Minibinder against an archaeal HEPN domain-containing protein: a mutant-by-mutant walkthrough

The target is a HEPN domain-containing protein from Candidatus Bathyarchaeota archaeon.

Target sequence: MAINEKLFKALESATHYLKEVISTLNVDFKDFEYAVWHLAADLEYALLLFSLLLGEHDASSWRPNSVGNMDLSKTIDSIRDLLDRSIKALAVGNKLDAYKFAYMARHHVFIIQEDISKRKKQEVGKK

Starting binder, the first template: MSEEIVEKVREFLEEIIDDSGEEDEDIEEIAETAAEIIRELLESDDEDSQKEAVGEIYQALRRNLSPKRRKKIKKIVTKKVKKELEEQ

Backbone model:
């Protein structure tokens, strides 16, 4: 299967798991954590494929502002917008933009994963 | 994932947990193991296994290694995997 086809499938899978992240938010923490893990996995896979296709890039300029706002709703909205822009860029052959948007999305997912880790640490500490 | 790939991923995770990856030789060894697994995965037709194994590897790197060491490992992995695919 060509790398472009693998990329489209990975980004579509990420979109699916983002819907699961939204539907499990504030409903079931284990299902939320599971959905976030798979969203991250799809993006890691996509980023690997992009790097194989395009070569190494200095992604430091692509990192979103690191001022950590713990507003999960805004973070999720950002991920949705970035995934949509990545898929659209890939569809028109703009592979570098598609890579950039997927990288930015992965960083926002990392923020969510840090929040999950903090919540798990707090629960363990209360025991 | 096939049983062979599952075993290689398990061994990789055990290596990271046992070792901090503080030395350059440790980083190279970790990168070599990850690259071997990823190359074999990319040659398979099982997209779900590819996604899950890559996710397991890179998310384990995030949990256990500093950002600088993780970036270095990803760089090495990308170079090795790309070289192997071009030689096929």
């Amino acid at each position: 299967m060509a790398i472009n086809e693998k990329l489209f499938k990975a980004l579509e899978s990420a979109t699916h798991y983002l819907k699961e992240v939204i539907s499990t938010l504030n409903v079931d923490f284990k299902d939320f954590e599971y959905a976030v893990w798979h969203l991250a996995a799809d993006l890691e896979y996509a980023l690997l494929l992009f790097s194989l296709l395009l070569g190494e890039h200095d992604a430091s300029s692509w990192r979103p502002n690191s001022v950590g706002n713990m507003d999960l709703s805004k973070t999720i909205d950002s991920i949705r917008d970035l995934l949509d822009r990545s898929i659209k860029a890939l569809a028109v052959g703009n592979k570098l933009d598609a890579y950039k948007f997927a990288y930015m999305a992965r960083h926002h997912v990392f923020i969510i994963q840090e929040d999950i880790s903090k919540r798990k640490k707090q629960e363990v500490g209360k025991k | 994932m096939s049983e062979e790939i599952v075993e290689k991923v398990r061994e990789f995770l055990e290596e990271i947990i046992d070792d901090s990856g503080e030395e350059d030789e440790d980083i190279e060894e970790i990168a070599e193991t990850a690259a071997e697994i990823i190359r074999e995965l990319l040659e398979s037709d099982d997209e779900d296994s590819q996604k899950e194994a890559v996710g397991e590897i890179y998310q384990a790197l995030r949990r256990n290694l500093s950002p600088k060491r993780r970036k270095k490992i990803k760089k090495i992995v990308t170079k090795k995997v790309k070289k192997e695919l071009e030689e096929q």

The structures, contacts and binding outcomes below all come from computation; they are reasonable guesses by a predictive model, and nothing here was measured.

1. The first mutant carried L42I, on helix 2 of the binder. It was predicted to bind worse than the template, which stayed as it was. L42 had made only light contact with the target's K6, Y45, L49 and L52, and I42 held no steady contact with any of them. Isoleucine is as greasy as leucine but branches closer to the backbone, so it probably reached this patch less well. Elsewhere, the binder's E47 gained a salt bridge with the target's K9, while the binder's R62 lost one with the target's E114.

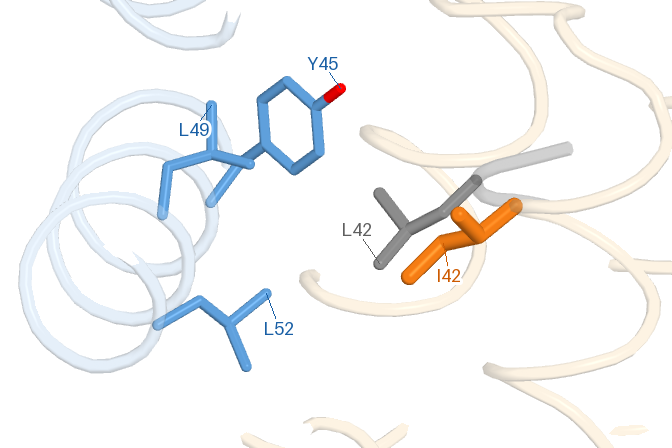
Close-up of L42I, with the old side chain in gray, the new one in orange and the target's Y45, L49 and L52 in blue. These views use one predicted model apiece and draw its polar contacts as dashes; the text counts only contacts that most of the models share.

2. The next mutant combined K51R and R63L, both on binder helix 3. Predicted affinity increased, and both substitutions were carried into the template. K51 had packed on the target's D42 and Y45 and formed a salt bridge with D42. R51 kept that salt bridge and packed on A10, S13 and Y45, perhaps because arginine is larger while carrying the same charge. Position 63 had no steady target contact before or after. The binder's Y58 also gained packing on L48, and its Q59 on A40 and A41, though R62 lost its salt bridge with E114. Since the two substitutions arrived together, the gain can't be assigned to either one.

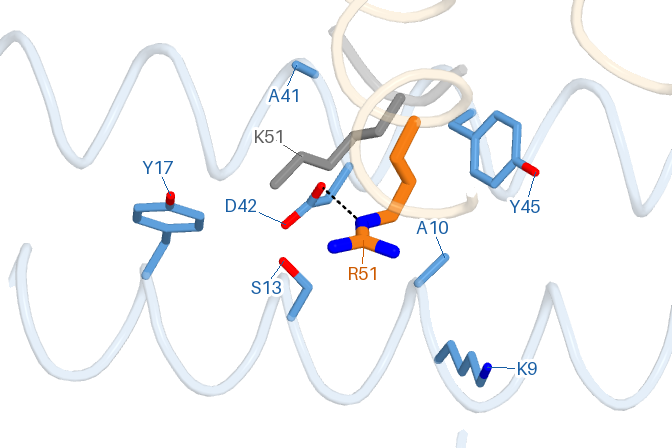
Close-up of K51R, old side chain gray and new one orange, with the target's K9, A10, S13, Y17, A41, D42 and Y45 in blue.

3. This mutant paired Q50K on binder helix 3 with K74Y on helix 4. Predicted affinity decreased sharply, so the template was kept. Q50 had hydrogen-bonded to the target's K6 and Y45 and packed on Y45. K50 still packed on Y45 but sat close to K6, a like charge. At the other site, K74 had formed a salt bridge with the target's E44, which Y74 only grazed. Both changes look unfavorable on charge grounds, but the pair doesn't show which cost more. Some packing by the binder's I38, R51 and Q59 was lost too, while its L85 gained contact with L52.

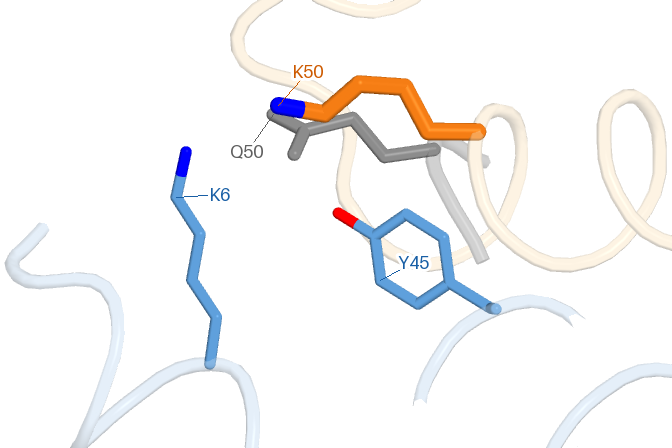
Close-up of Q50K, showing the old side chain in gray, the new one in orange and the target's K6 and Y45 in blue.

4. Here Y58K on binder helix 3 came with K82R on helix 4. The mutant was predicted to bind far worse than the template, which was retained. Y58 had packed on the target's E44 and L48. K58 formed a salt bridge with E44 and a hydrogen bond to its backbone, but lost L48. R82 turned a light contact with L52 and G55 into packing, plus a hydrogen bond to the backbone of L52. These local gains don't explain the result. One possible cause lies next door, where the binder's Q59 lost both its packing on the target's W37 and its hydrogen bond to that residue's backbone.

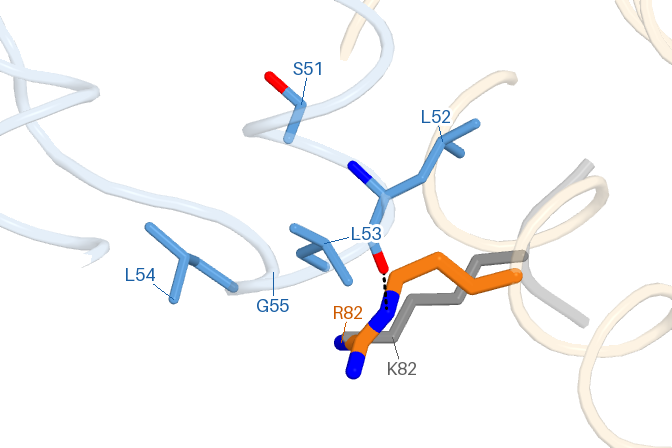
Close-up of K82R, old side chain gray and new one orange, beside the target's S51, L52, L53, L54 and G55 in blue.

5. Position 42 on helix 2 came up again, this time as L42V. Predicted affinity decreased, and the template did not change. The template's L42 lightly touched the target's K6, Y45, L49 and L52; V42 kept only a slight contact with K6. Valine is smaller than leucine, so it likely left the greasy part of this patch uncovered. The binder's V54 gained packing on L48, which evidently did not make up for it in the model.

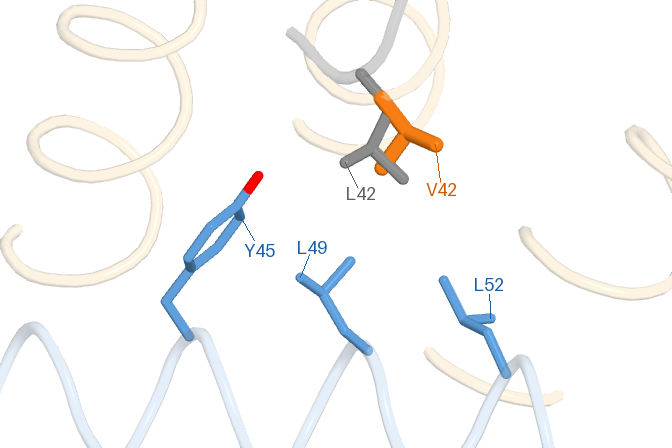
Close-up of L42V, with the old side chain in gray, the new one in orange and the target's Y45, L49 and L52 in blue.

6. Two neighbors on binder helix 4 changed together in this mutant, V81A and K82L. It was predicted to bind much worse, and the template was kept. V81 had packed on the target's L52, and K82 had lightly touched L52 and G55. After the change, the model could not place either new side chain reliably against the target. Alanine offers less greasy surface than valine, which may have weakened the hold on L52, but the share owed to K82L is unknown.

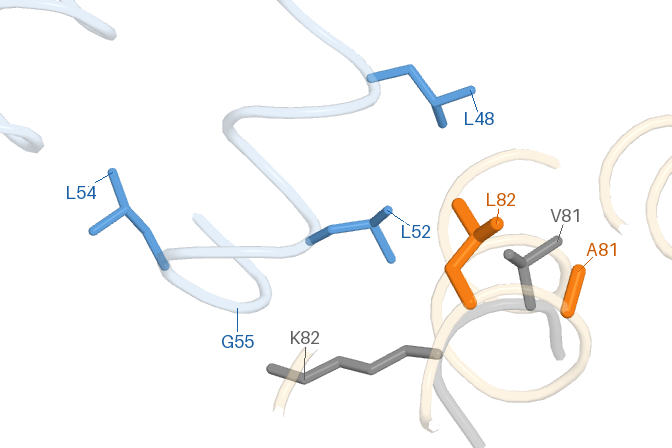
Close-up of V81A and K82L, old side chains gray and new ones orange, with the target's L48, L52, L54 and G55 in blue.

7. On binder helix 3, E52I was combined with E56L. Predicted affinity was essentially unchanged, and the template stayed in place. E52 had grazed the target's H38, whereas I52 grazed W37 instead. E56 had packed on W37, and L56 did the same. With contact at W37 preserved, a flat result seems reasonable. The binder's V54 gained packing on L48 and its Q59 lost packing on A41.

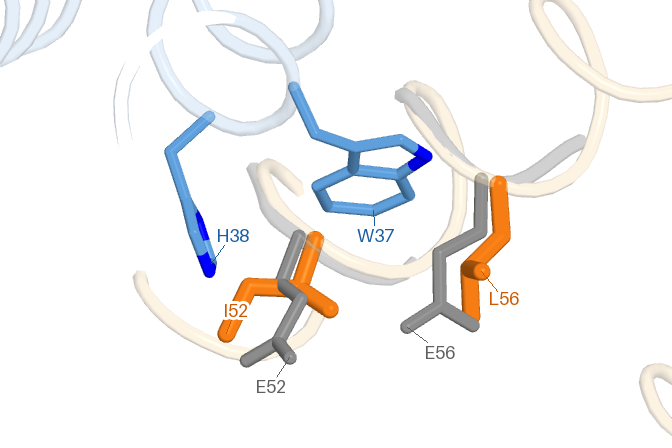
Close-up of E52I and E56L, showing old side chains in gray, new ones in orange and the target's W37 and H38 in blue.

8. The same two positions then carried E52S and E56F. This mutant was predicted to bind worse than the template, which was kept. S52 still touched the target's H38 lightly, and F56 still packed on W37. The one other change was that the binder's K74 came close to the target's R106, a like charge. The local contacts barely moved, so they don't account for the drop, and the pair leaves open which substitution was responsible.

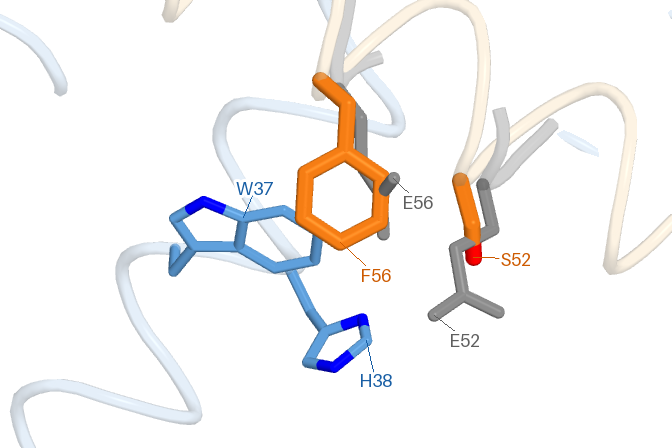
Close-up of E52S and E56F, old side chains gray and new ones orange, facing the target's W37 and H38 in blue.

9. L85D, on binder helix 4, was tried alone. Predicted affinity decreased, leaving the template as it was. L85 had made a light contact with the target's L52, and D85 made no steady contact at all. A charged aspartate is a poor partner for a leucine, which probably explains part of the loss. The binder's Y58 also stopped packing on L48 and its Q59 on A40, while its R62 gained packing on Q113.

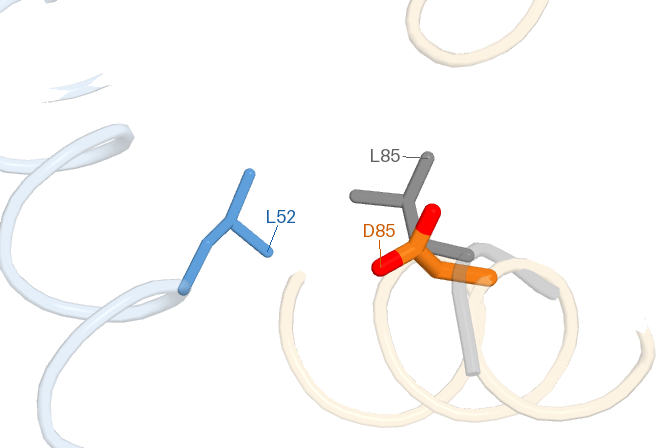
Close-up of L85D, with the old side chain in gray, the new one in orange and the target's L52 in blue.

10. Y58L on helix 3 was joined by K74H on helix 4. The mutant was predicted to bind about as well as the template, which was not replaced. L58 kept the packing of Y58 on the target's E44 and L48. H74 exchanged the salt bridge of K74 with E44 for a hydrogen bond to the same residue. Keeping a polar link to E44 may have helped hold the prediction level. Around them, the binder's L63 gained W37, T78 moved from S51 to L48 and L85 gained L52, while I38 lost L48 and E56 lost W37.

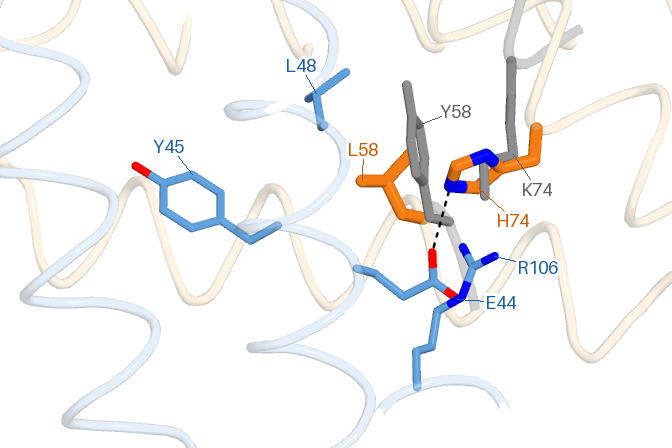
Close-up of Y58L and K74H, old side chains gray and new ones orange, with the target's E44, Y45, L48 and R106 in blue.

11. E56F now appeared by itself on binder helix 3. Predicted affinity decreased, and the template was retained. E56 had packed on the target's W37, and F56 packed on W37, H38 and A41. The aromatic ring therefore touched more of the target without any predicted benefit. The binder's R51 gained a hydrogen bond to S13, but its Q50 lost packing on Y45. That loss may have contributed, though the contacts give no clear explanation.

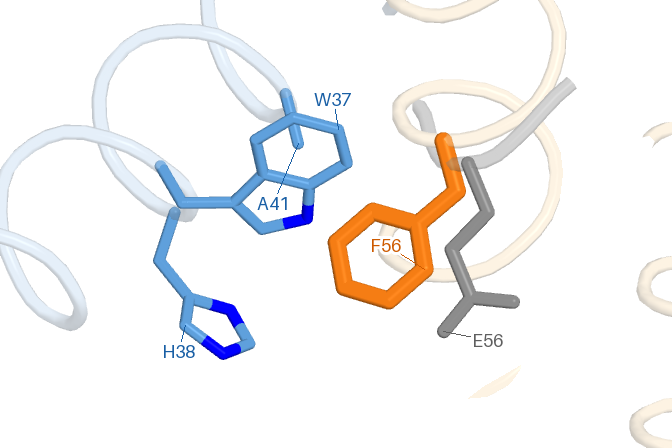
Close-up of E56F, showing the old side chain in gray, the new one in orange and the target's W37, H38 and A41 in blue.

12. Q50E on binder helix 3 was paired with K75R on helix 4. This mutant was predicted to bind better, and both substitutions entered the template. Q50 had hydrogen-bonded to the target's K6 and Y45. E50 formed a salt bridge with K6 and kept both the hydrogen bond to Y45 and the packing on it. A negative charge plausibly suits a lysine better than a neutral amide does. R75 packed on the target's E56, just as K75 had. The binder's D45 also gained a salt bridge with K6 and a hydrogen bond to the backbone of M1, and V54 gained L48, while Y58 lost L48. The pair was not separated, so Q50E can't take sole credit.

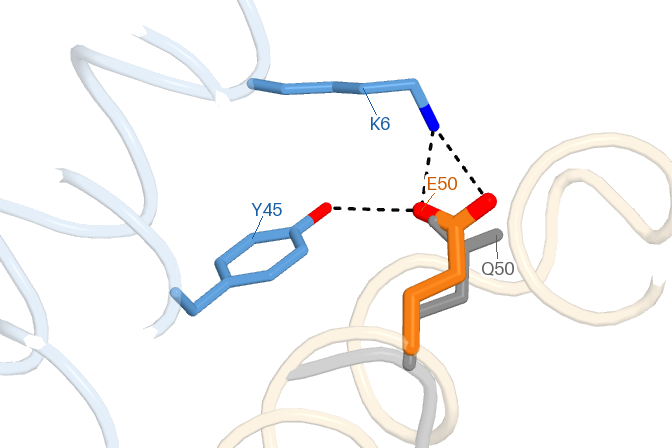
Close-up of Q50E, old side chain gray and new one orange, with the target's K6 and Y45 in blue.

13. Y58L was then made alone in the new template. It was predicted to bind worse, and the template was kept. Y58 packed on the target's E44 at this stage, while L58 packed on both E44 and L48. The binder's R62 gained a salt bridge with E44 and T78 gained L48, but I38 lost L48 and D45 lost both its links, to M1 and K6. Leucine lacks tyrosine's aromatic ring, which may matter here, although the same substitution came out level when paired with K74H in the earlier template.

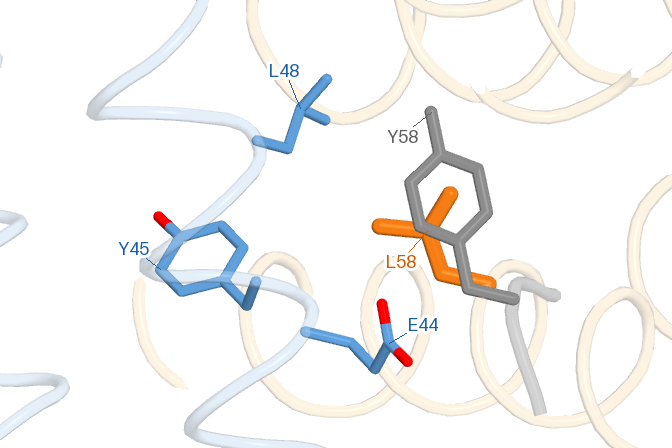
Close-up of Y58L, with the old side chain in gray, the new one in orange and the target's E44, Y45 and L48 in blue.

14. T78V changed a single residue on binder helix 4. Predicted affinity stayed about the same, so the template did not change. T78 had hydrogen-bonded to the target's S51 and packed on it; V78 kept only the packing. The two side chains are similar in size, so the preserved packing may have offset the lost hydrogen bond.

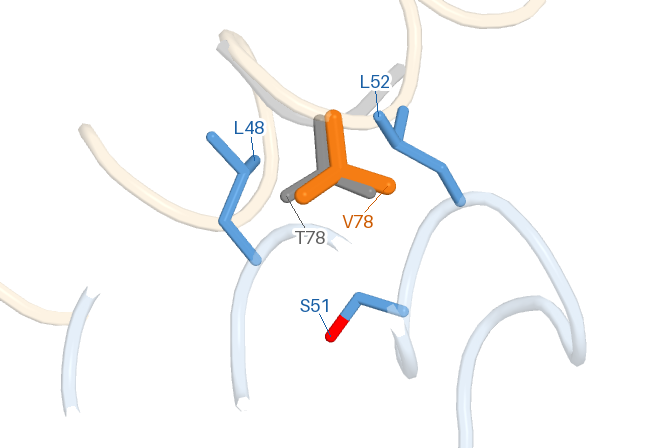
Close-up of T78V, old side chain gray and new one orange, near the target's L48, S51 and L52 in blue.

15. E47T and E50Y, both on binder helix 3, were combined. The mutant was predicted to bind far worse, and the template stayed. E47 had packed on the target's M1 and formed a salt bridge with K9; T47 kept only M1. E50 had held K6 and Y45, and Y50 held no steady contact. Removing two negative charges opposite two lysines is a likely reason for the drop. The binder's D45 also lost M1 and K6, and V54 lost L48, while E52 gained packing on H38.

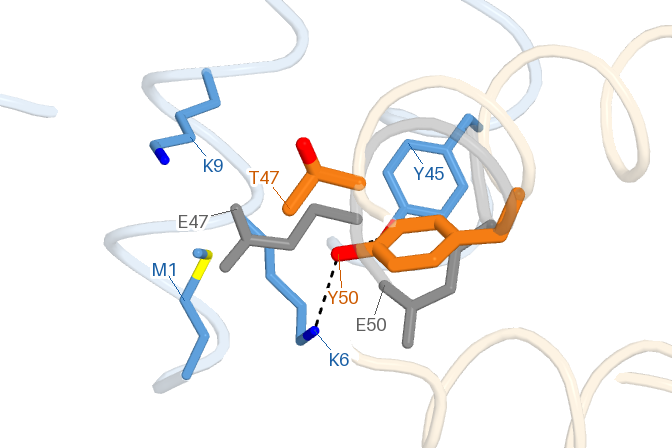
Close-up of E47T and E50Y, showing old side chains in gray, new ones in orange and the target's M1, K6, K9 and Y45 in blue.

16. This mutant carried Y58F and L63R on binder helix 3, the second restoring the starting residue. Its predicted affinity matched the template's, which was kept. F58 packed on the target's E44 and L48, where Y58 had packed on E44 alone. R63, like L63, had no steady target contact. Phenylalanine keeps the aromatic ring, which may be why little changed, even though the binder's R62 lost packing on Q113 and T78 lost its hydrogen bond to S51.

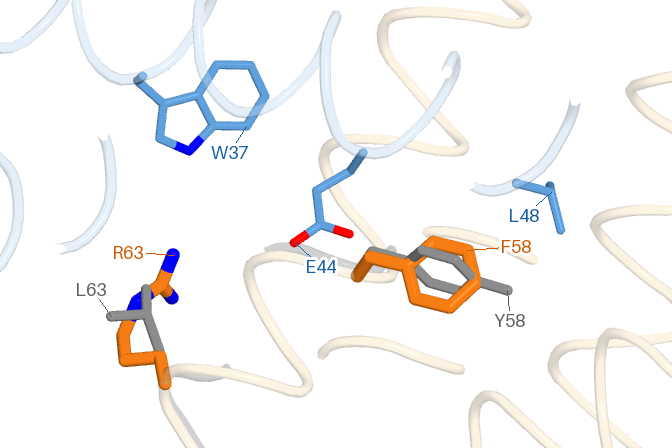
Close-up of Y58F and L63R, old side chains gray and new ones orange, with the target's W37, E44 and L48 in blue.

17. E47R was tested together with E56L, again on binder helix 3. Predicted affinity decreased heavily, and the template was retained. E47 had packed on the target's M1 and paired with K9. R47 packed on K9 and Y45, with no salt bridge. Placing a positive charge against a lysine is a probable cause. L56 still packed on W37, as E56 had, and E56L had come out level alongside E52I, yet this pair does not isolate E47R. The backbone of the binder's L42 gained a hydrogen bond to K6, and R51 lost packing on A10.

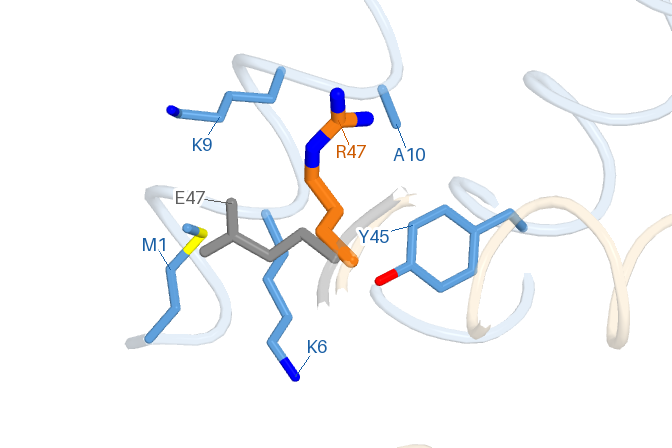
Close-up of E47R, with the old side chain in gray, the new one in orange and the target's M1, K6, K9, A10 and Y45 in blue.

18. R70F, on binder helix 4, was made alone. It was predicted to bind better than the template and replaced it. R70 had sat close to the target's R106, a like charge, while F70 packed on E44. Relief from that repulsion is a plausible reason for the gain. The binder's Y58 also regained packing on L48. In exchange, I38 lost L48, and D45 lost its salt bridge with K6 and its hydrogen bond to the backbone of M1, so those contacts were evidently not essential to the prediction.

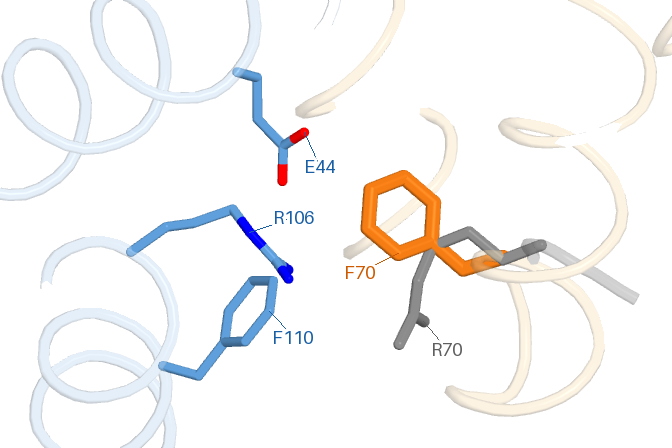
Close-up of R70F, old side chain gray and new one orange, with the target's E44, R106 and F110 in blue.

The best design overall was this last mutant, which carries K51R, R63L, Q50E, K75R and R70F and is predicted to bind far better than the starting binder.

Best design: MSEEIVEKVREFLEEIIDDSGEEDEDIEEIAETAAEIIRELLESDDEDSEREAVGEIYQALRLNLSPKRFKKIKRIVTKKVKKELEEQ

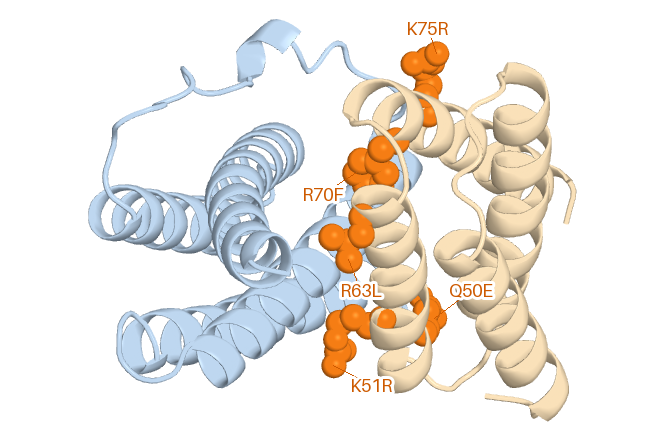
The whole final complex, with the target in pale blue, the binder in pale orange and the side chains that differ from the start shown as orange spheres.

What the predictions favor for this target is a binder that matches charge along helix 3 and keeps greasy contacts on helix 4. Near the target's K6 and K9, they favor acids at binder positions 47 and 50; lysine at 50 and arginine at 47 each appeared in mutants with large predicted losses, though always beside a second substitution. At 51, a long positive side chain suits the target's D42, and arginine also packs on A10, S13 and Y45. At 58, an aromatic residue against E44 and L48 looks safest, since phenylalanine came out level in a pair, while leucine gave mixed results. At 56, glutamate on W37 served well, leucine was tolerated in one pair, and phenylalanine was worse even alone. Q59 on W37, A40 and A41, and R62 on F110 and Q113, also carry the modelled interface, but neither was varied.

On helix 4, the predictions favor phenylalanine over arginine at 70, away from a clash of charge with R106. A polar partner for E44 seems useful at 74, where lysine or histidine could serve. Position 78 needs something that packs on S51, and threonine or valine did about equally well. Around L52, it seems wise to keep V81 and L85 greasy and to avoid an acid at 85. On helix 2, leucine at 42 was favored over both isoleucine and valine, a reminder that even light contacts can matter in the model.